A minibinder against a NusG-like domain

The target was a NusG-like N-terminal domain-containing protein from Flavobacteriaceae.

Target sequence: MENWYVLYTKPRYEKKVTTKLTELGIAAYCPMLTTKRQWSDRKKLVSTPLISSCIFIHSNENDRANVFQVHGAVRYLFWLGLPAIVKDAEIEAMKLWLQGEIIDAKVKKLQPGDQYDVKEGLFKGKEGIVQEVTKNKLQLILVELGMKITITRGVVNS

Starting design, 65 residues: QQEEEDYEVEIELLDGSEKTAQQILEMLIEEWDEEVDKNEEKNAVLFFAILRLFRKMKEESEANQ

Predicted complex (target, then binder):
Amino acid sequence: MENWYVLYTKPRYEKKVTTKLTELGIAAYCPMLTTKRQWSDRKKLVSTPLISSCIFIHSNENDRANVFQVHGAVRYLFWLGLPAIVKDAEIEAMKLWLQGEIIDAKVKKLQPGDQYDVKEGLFKGKEGIVQEVTKNKLQLILVELGMKITITRGVVNS
Amino acid sequence: QQEEEDYEVEIELLDGSEKTAQQILEMLIEEWDEEVDKNEEKNAVLFFAILRLFRKMKEESEANQ
């Protein structure tokens, strides 16, 4: 059983680690953004990792640690005590977006009233406040952005 | 055994504003903290929100074609 996992690398090692892992026969993917319109420098076409210090590893659970033989592999992303797992569809969607094949969409789930209600209020007034609402839920409050993000692992009760 | 291990992401704009999926995606990517030891839970929330936005945009793009 193989899953996509998220591996942190040392800064600017994303491509180097991906190349070394591939040479070792470990499936790795480093999404790259090749436009500069999103950054202040508009003179040059620059290719940078889409998400800094982050690459994706396709591996079974037993072989997951083999990445650490490569210099620049730091650790896997965890949440609620378990490794983060990325769905195949999410990898595909990212690739399509980077190829310019996905256009912007209105997001109904981002409107008030389209979200499931969750507990609030453990932290106040701090930017980037993270709290564990339940053993399966994390909540991030980004005060300056005016945004509250809740993730729930497993099937959401309805 | 491969069960339906999934996740749900809820994003609430606290000021009642409306934003597109791409606008929010760009905001979250900028919030990403590459210093892995300082904010793993924050980055996990950001990461899954980013993935969900990509999936949302793909689904909407396919539905409109």

The binder consisted of a strand and two helices. Its strand paired with the edge of a target strand, with E8, E10 and E12 making backbone hydrogen bonds to target T152, T150 and K148. The first helix lay across target M147 and I149 and reached target I51 through W32. The second ran between target W79, L140 and I151 and continued along the target helix bearing E90 and W97.

All structures and binding outcomes here came from computation, and none was measured in an experiment. Each step mutated the binder and was compared with the current lead, initially the starting design.

The first step combined E10Q, D15E, I29V and A44H. E10 paired with target T150, D15 and I29 grazed target G146 and L50, and A44 rested against target W79. The set was predicted to be damaging and was dropped. Q10 kept the pairing, while H44 added contact with target L77 and a hydrogen bond to the backbone of target F78. Binder D6, Y7 and L14 lost packing, so local gains may have come at a cost elsewhere.

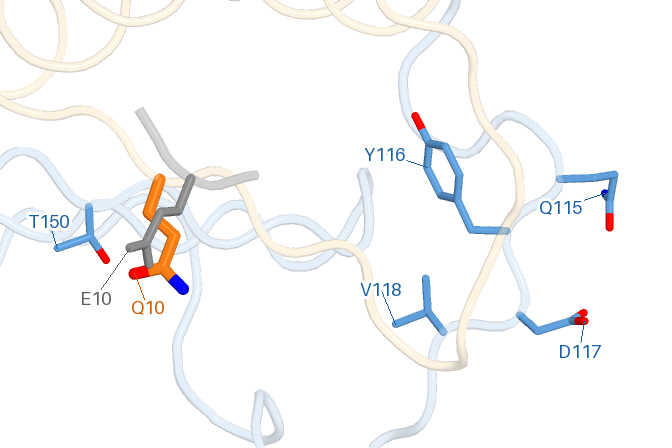
E10Q near target Y116 and T150, with the old side chain gray, the new one orange and target residues blue. Throughout, dashed lines are the polar contacts of just the one model drawn; only those that persist from model to model count as bonds in the text.

Next came E4K, L28F, E41G and V45L. E4 was peripheral, L28 touched target M147 and I149, E41 touched target V130 and L138, and V45 nestled among target L138, L140, I149 and I151. The prediction was a damaging change, and the lead stayed. F28 added target L142, but G41 gave up its packing, L45 traded target L138 and I149 for W79 and V130, and I11 left target M147 and I149. Larger side chains may have disturbed a close hydrophobic fit, and glycine may have weakened the helix.

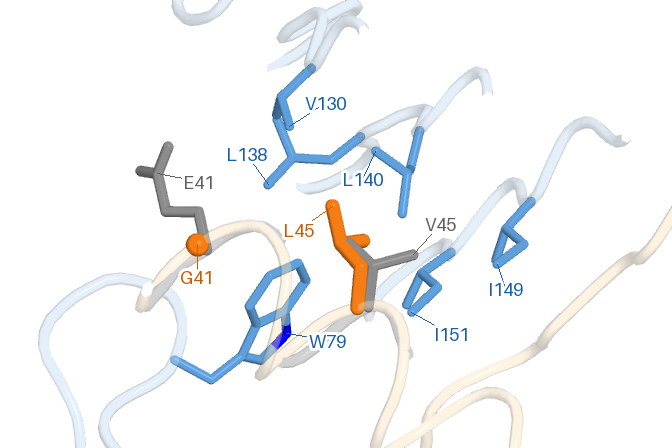
V45L and E41G with target W79, V130, L138, L140, I149 and I151.

F48L replaced a ring that touched target W79, A84 and I151. It was predicted to be tolerated, with no clear gain, and was not kept. Leucine retained W79 and I151 while losing A84, suggesting that this site did not require an aromatic side chain.

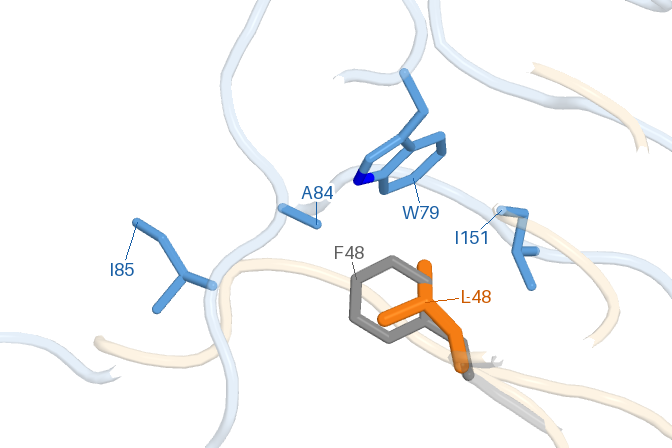
F48L beside target W79, A84 and I151.

F47M altered a residue surrounded by target V6, I51, F56, L77 and V86. This mutation was predicted to be advantageous, and the variant became the current lead. Methionine kept V6, F56 and L77, and binder R52 formed a salt bridge with target E90. A flexible hydrophobic chain probably fitted this pocket more easily than a rigid ring, even though it touched less of it.

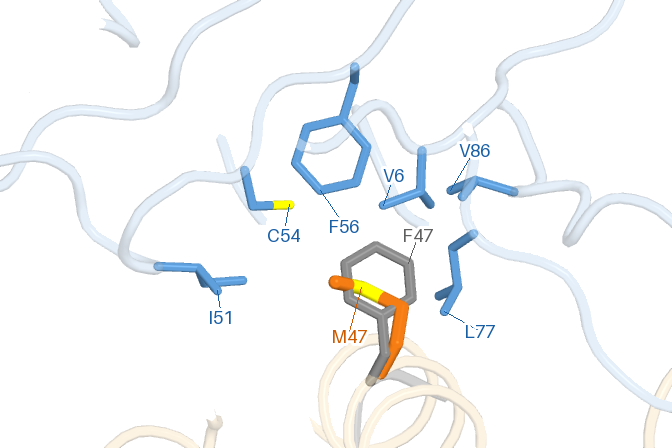
F47M among target V6, I51, F56, L77 and V86.

E30K reversed a charge in the first helix, at a position with no lasting target contact. Predicted binding was essentially unchanged, so the lead was retained. Lysine also stayed clear of the target, which probably explains the tolerance.

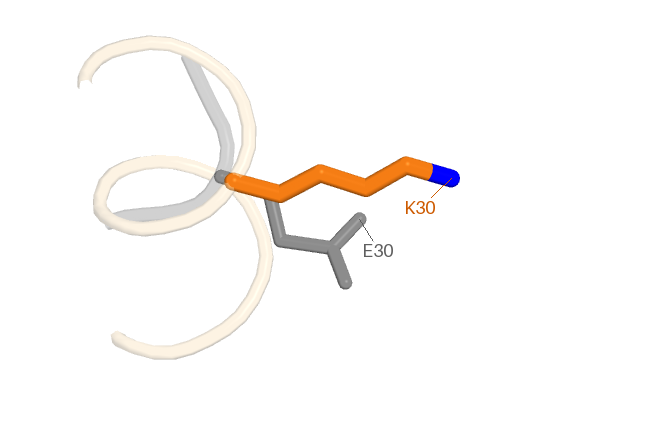
E30K, with no target residue close enough to draw.

The following step paired E3G with R52T. E3 only brushed target V155, whereas R52 held the salt bridge to target E90. The pair was predicted to be tolerated and was not adopted. G3 made no steady contact and T52 hardly reached E90, but binder Y7 regained a hydrogen bond to that glutamate. The salt bridge thus appeared dispensable, perhaps because E90 found another partner.

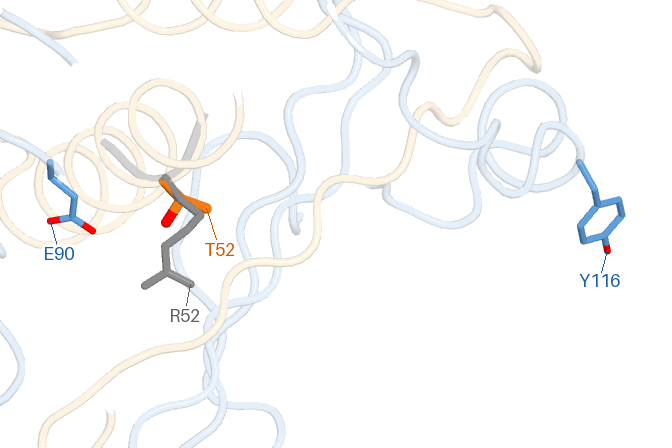
R52T near target E90 and Y116.

Q2Y, D6F, E10L and I50K were then made together. Q2 was free of the target, D6 bonded to target K87 and G154, E10 paired with target T150, and I50 grazed target I51. The result was predicted to be severely damaging and was discarded. No reliable binding pose emerged, so new contacts could not be read. Putting a charge in place of hydrophobic I50 could have upset the helix packing, but no mutation was isolated.

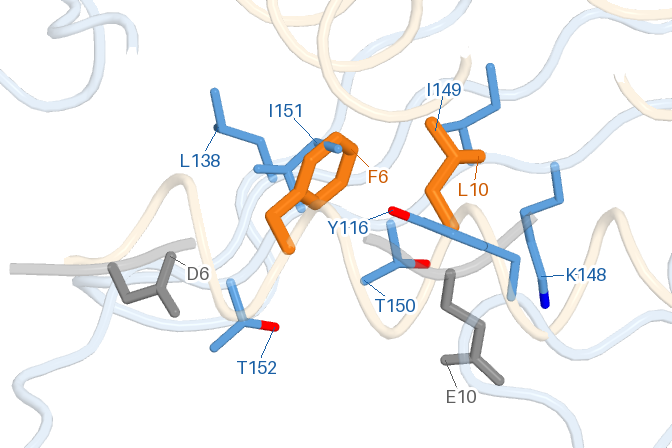
D6F and E10L laid onto the earlier design's pose, with target residues including Y116, T150 and T152.

Another step combined E8D, V36N, A44R and L51V. E8 paired with target T152, V36 touched target Y8 and R75, A44 touched target W79, and L51 lay against target V86 and E90. These changes were predicted to be damaging and were not kept. D8 and V51 preserved their contacts, and R44 reached target L77 and F78. However, N36 lost target R75, as did binder D37 with its salt bridge. As with histidine earlier, a large residue at 44 may have displaced other interactions, though neither was tested alone.

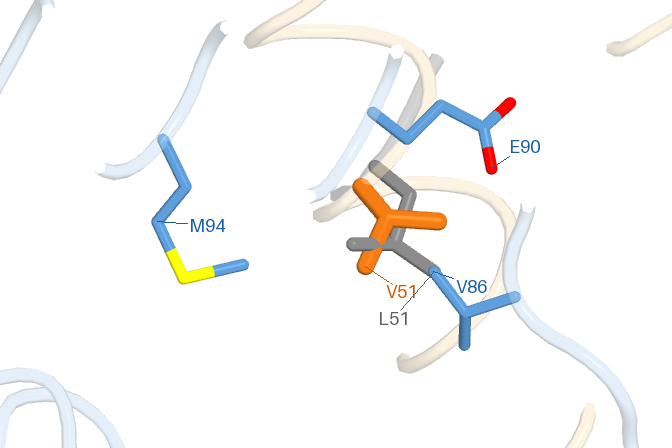
L51V beside target V86, E90 and M94.

S17K changed a loop residue that had no steady partner on the target. It proved tolerated in the prediction, without improving on the lead, and was set aside. K17 likewise made no steady contact, so the added charge probably had little to act on.

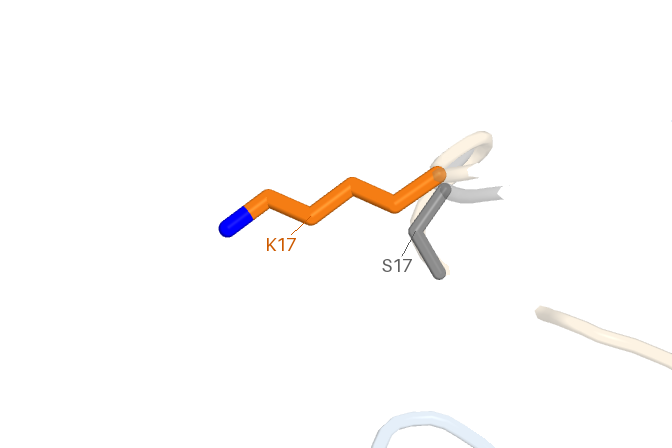
S17K, with no target residue near enough to be shown.

Then came E5A, N43D, L51A and R55V. E5 made a hydrogen bond involving backbone with target K87, N43 hydrogen-bonded to target Y8, L51 touched target V86 and E90, and R55 lay against E90. The combination was predicted to be advantageous and became the current lead. A5 only skimmed target V156, while D43 kept its hydrogen bond and also packed against Y8. A51 and V55 both still touched E90, and binder D33 gained hydrogen bonds to target S52. Smaller side chains may have let the second helix settle, and aspartate is a good acceptor for a tyrosine hydroxyl, but the credit belonged to the group.

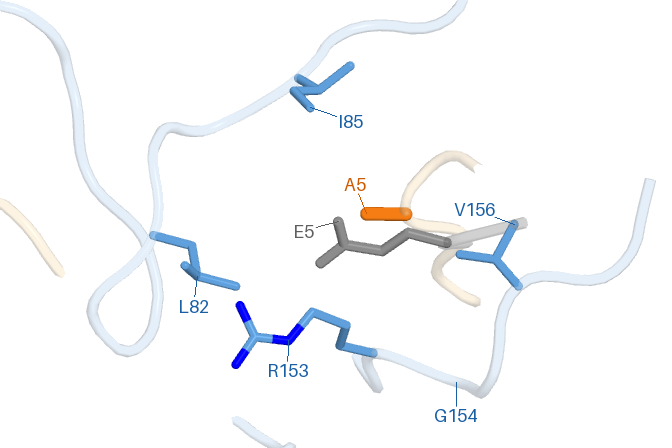
E5A near target I85, R153, G154 and V156.

D6P removed a side chain that formed a salt bridge with target K87, at a residue whose backbone bonded to target G154. The predicted effect was neutral, and the lead stood. Proline leaned against K87 and preserved the backbone bond, suggesting that the charge was not essential.

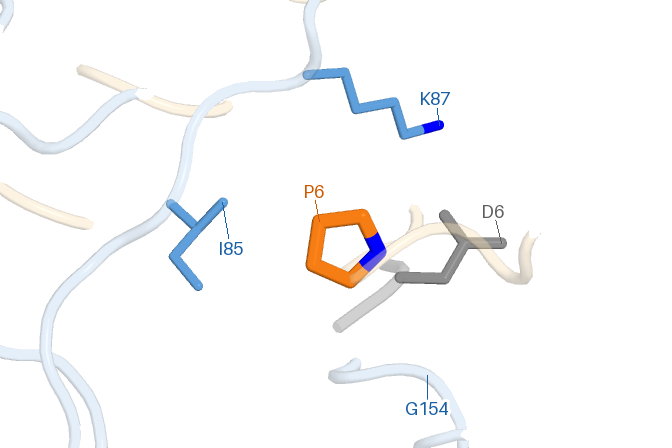
D6P beside target I85, K87 and G154.

S17K and F48L were now applied together. S17 still lay off the interface, and F48 touched target W79, A84 and I151. This time the prediction was advantageous, and both mutations entered the current lead. K17 remained free and L48 kept W79 and I151, while binder D37 gained contact with target Y8 and a salt bridge to target R75. Each mutation had been neutral alone in an earlier lead, so the benefit may have depended on their pairing or on the intervening changes. The local contacts did not explain it.

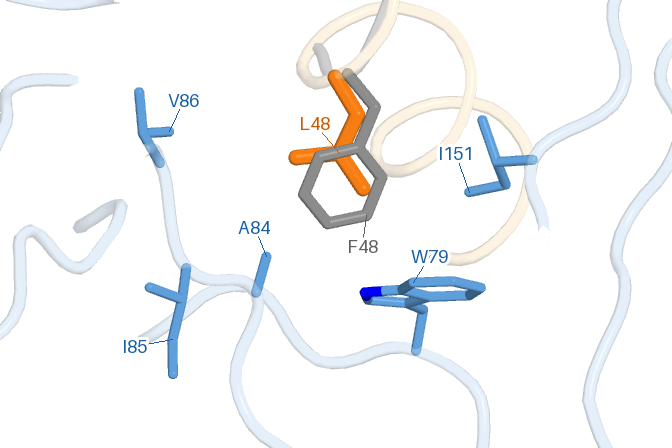
F48L with target W79, A84, V86 and I151.

The next step introduced L14M, E31F, A51E and F54L. L14 touched target G146, M147 and K148, E31 touched target L142, A51 touched target E90, and F54 sat among target L50, A93, M94 and W97. This set was predicted to be strongly damaging and was rejected. The pose shifted. M14 and F31 gained contacts, but L54 lost target L50 and A93, and E51 put a negative charge beside target E90. Repulsion and a less well filled pocket were plausible causes.

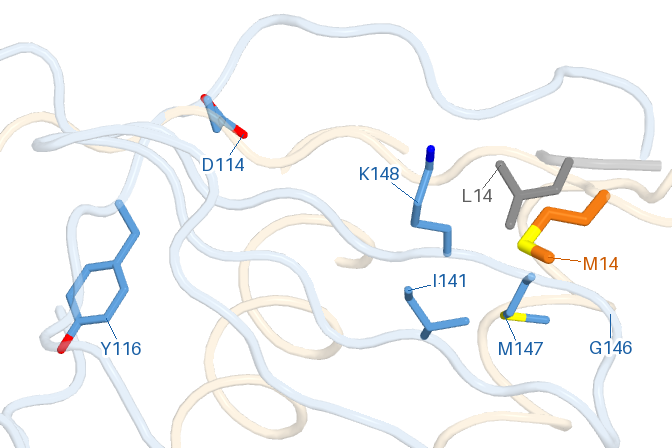
L14M near target I141, G146, M147 and K148.

V9N, I11Q, I29A and E41P followed. V9 lightly touched target residues 149 to 151, while I11, I29 and E41 lay against target I149, L50 and L138, respectively. A heavily damaging effect was predicted, and the lead was unchanged. The model could not place this variant with confidence. Polar residues on the strand's hydrophobic face and a proline in the second helix could each have contributed.

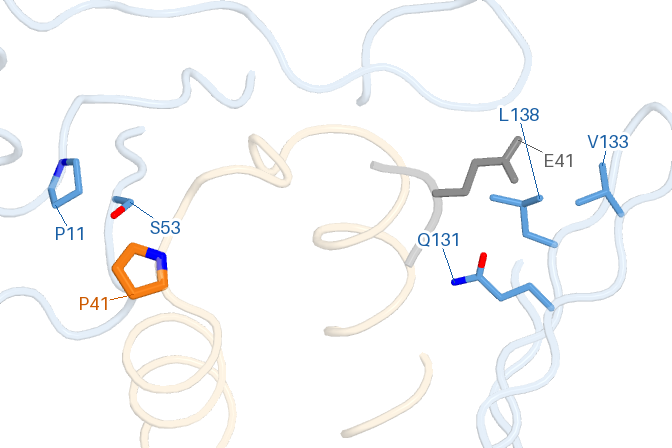
E41P laid onto the earlier design's pose, near target Q131, V133 and L138.

E8Q and E10R changed residues that paired with target T152 and T150 through their backbones. They were predicted to be tolerated but brought no advance and were not kept. Both backbone pairings survived. Since these bonds do not use the side chain, the positions probably had room for different polar residues, even one of opposite charge.

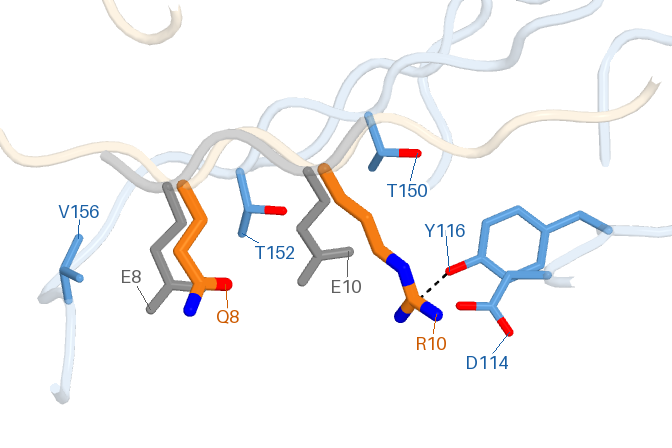
E10R and E8Q with target Y116, T150 and T152.

Q1I, E12L, W32L and L48K formed another step. Q1 grazed target N157, and E12 made both backbone bonding and a salt bridge with target K148. W32 touched target I51 and C54 and hydrogen-bonded to the backbone of target S52, and L48 touched target W79 and I151. The changes were predicted to be very damaging and were dropped. No dependable pose remained. Leucine could supply neither the salt bridge of E12 nor the side-chain hydrogen bond of W32, and K48 would bring charge to a hydrophobic site, so several explanations were possible.

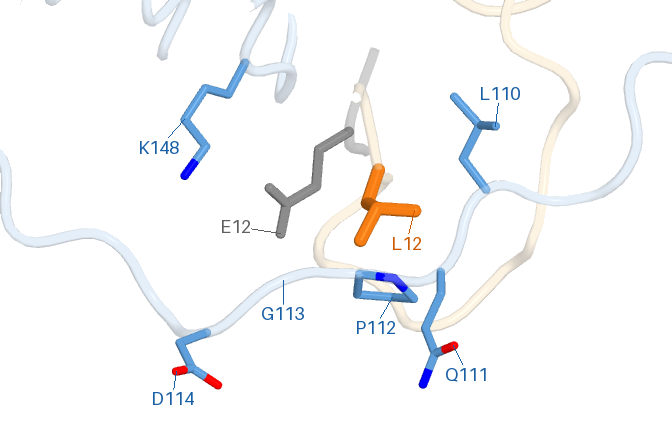
E12L laid onto the earlier design's pose, near target L110, D114 and K148.

V9Y, E10Q, E31D and E40D were tried next. V9 lay lightly against the target strand, E10 paired with target T150, and E31 touched target L142. E40 touched target L77 and F78 and hydrogen-bonded to the F78 backbone. The set was predicted to be severely damaging and was not adopted. Its placement on the target was too uncertain to interpret. Tyrosine may have been too bulky at 9, or the aspartates too short to reach their partners.

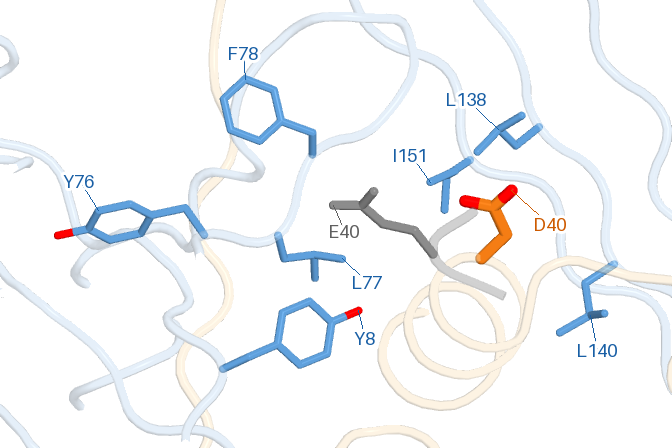
E40D laid onto the earlier design's pose, with target Y8, L77 and F78.

E4A was then combined with E30K. E4 skimmed target G154 and V156, and E30 had no steady contact. The pair was predicted to be tolerated, leaving the lead in place. A4 only brushed target M1, N3 and V156, and K30 stayed free, consistent with both positions lying outside the main interface.

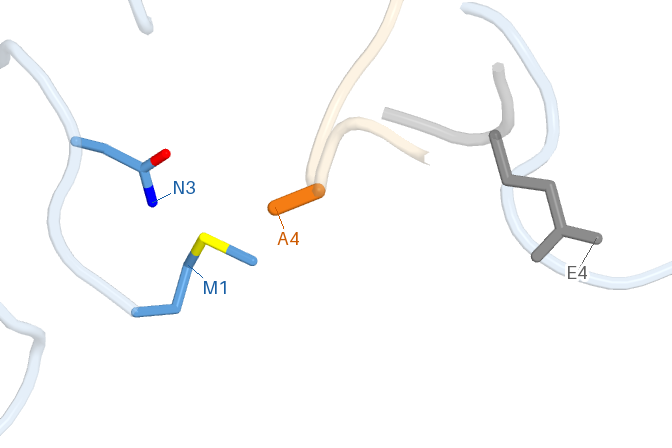
E4A near target M1 and N3, with the old binder laid onto the new pose.

The best design overall carried E5A, S17K, N43D, F47M, F48L, L51A and R55V. It was predicted to bind far better than the starting design, with a confidently modelled interface.

Final design: QQEEADYEVEIELLDGKEKTAQQILEMLIEEWDEEVDKNEEKDAVLMLAIARLFVKMKEESEANQ

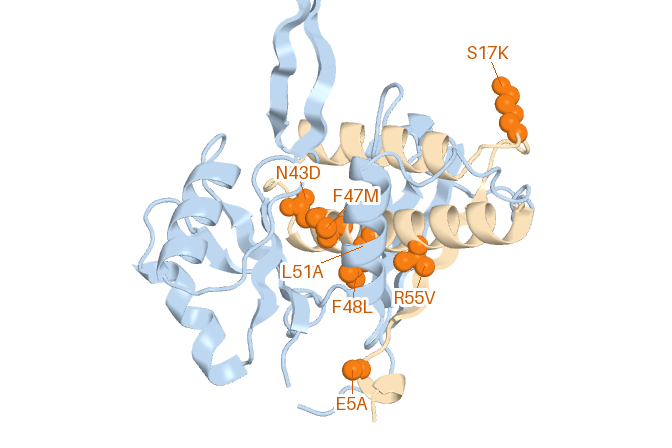
The whole final complex, with the target pale blue, the binder pale orange and side chains that differ from the start as orange spheres.

For this target, the predictions favored a strand whose backbone paired at binder positions 8, 10, 12 and 14, beside helices that covered the hydrophobic surface. The clearest single preference was methionine over phenylalanine at 47, facing target V6, F56 and L77. Leucine or phenylalanine suited 48, against target W79 and I151. The best design also kept hydrophobic I11, L28 and V45 against target I149, W32 against target I51, and F54 against target M94 and W97. It had small residues at 44, 51 and 55, and acidic ones at 12, 37 and 43 for target K148, R75 and Y8. These preferences rested on contacts and grouped mutations, so they were less certain.

Positions 3, 4, 17 and 30 accepted substitution, as did 8 and 10 with glutamine and arginine, and the salt bridges from 6 and 52 appeared optional. With the same caution about grouped mutations, the predictions argued against polar or charged residues at 9, 11, 48 and 50, bulk at 9 and 44, glycine or proline at 41, smaller residues at 32 and 54, and an acid at 51 beside target E90.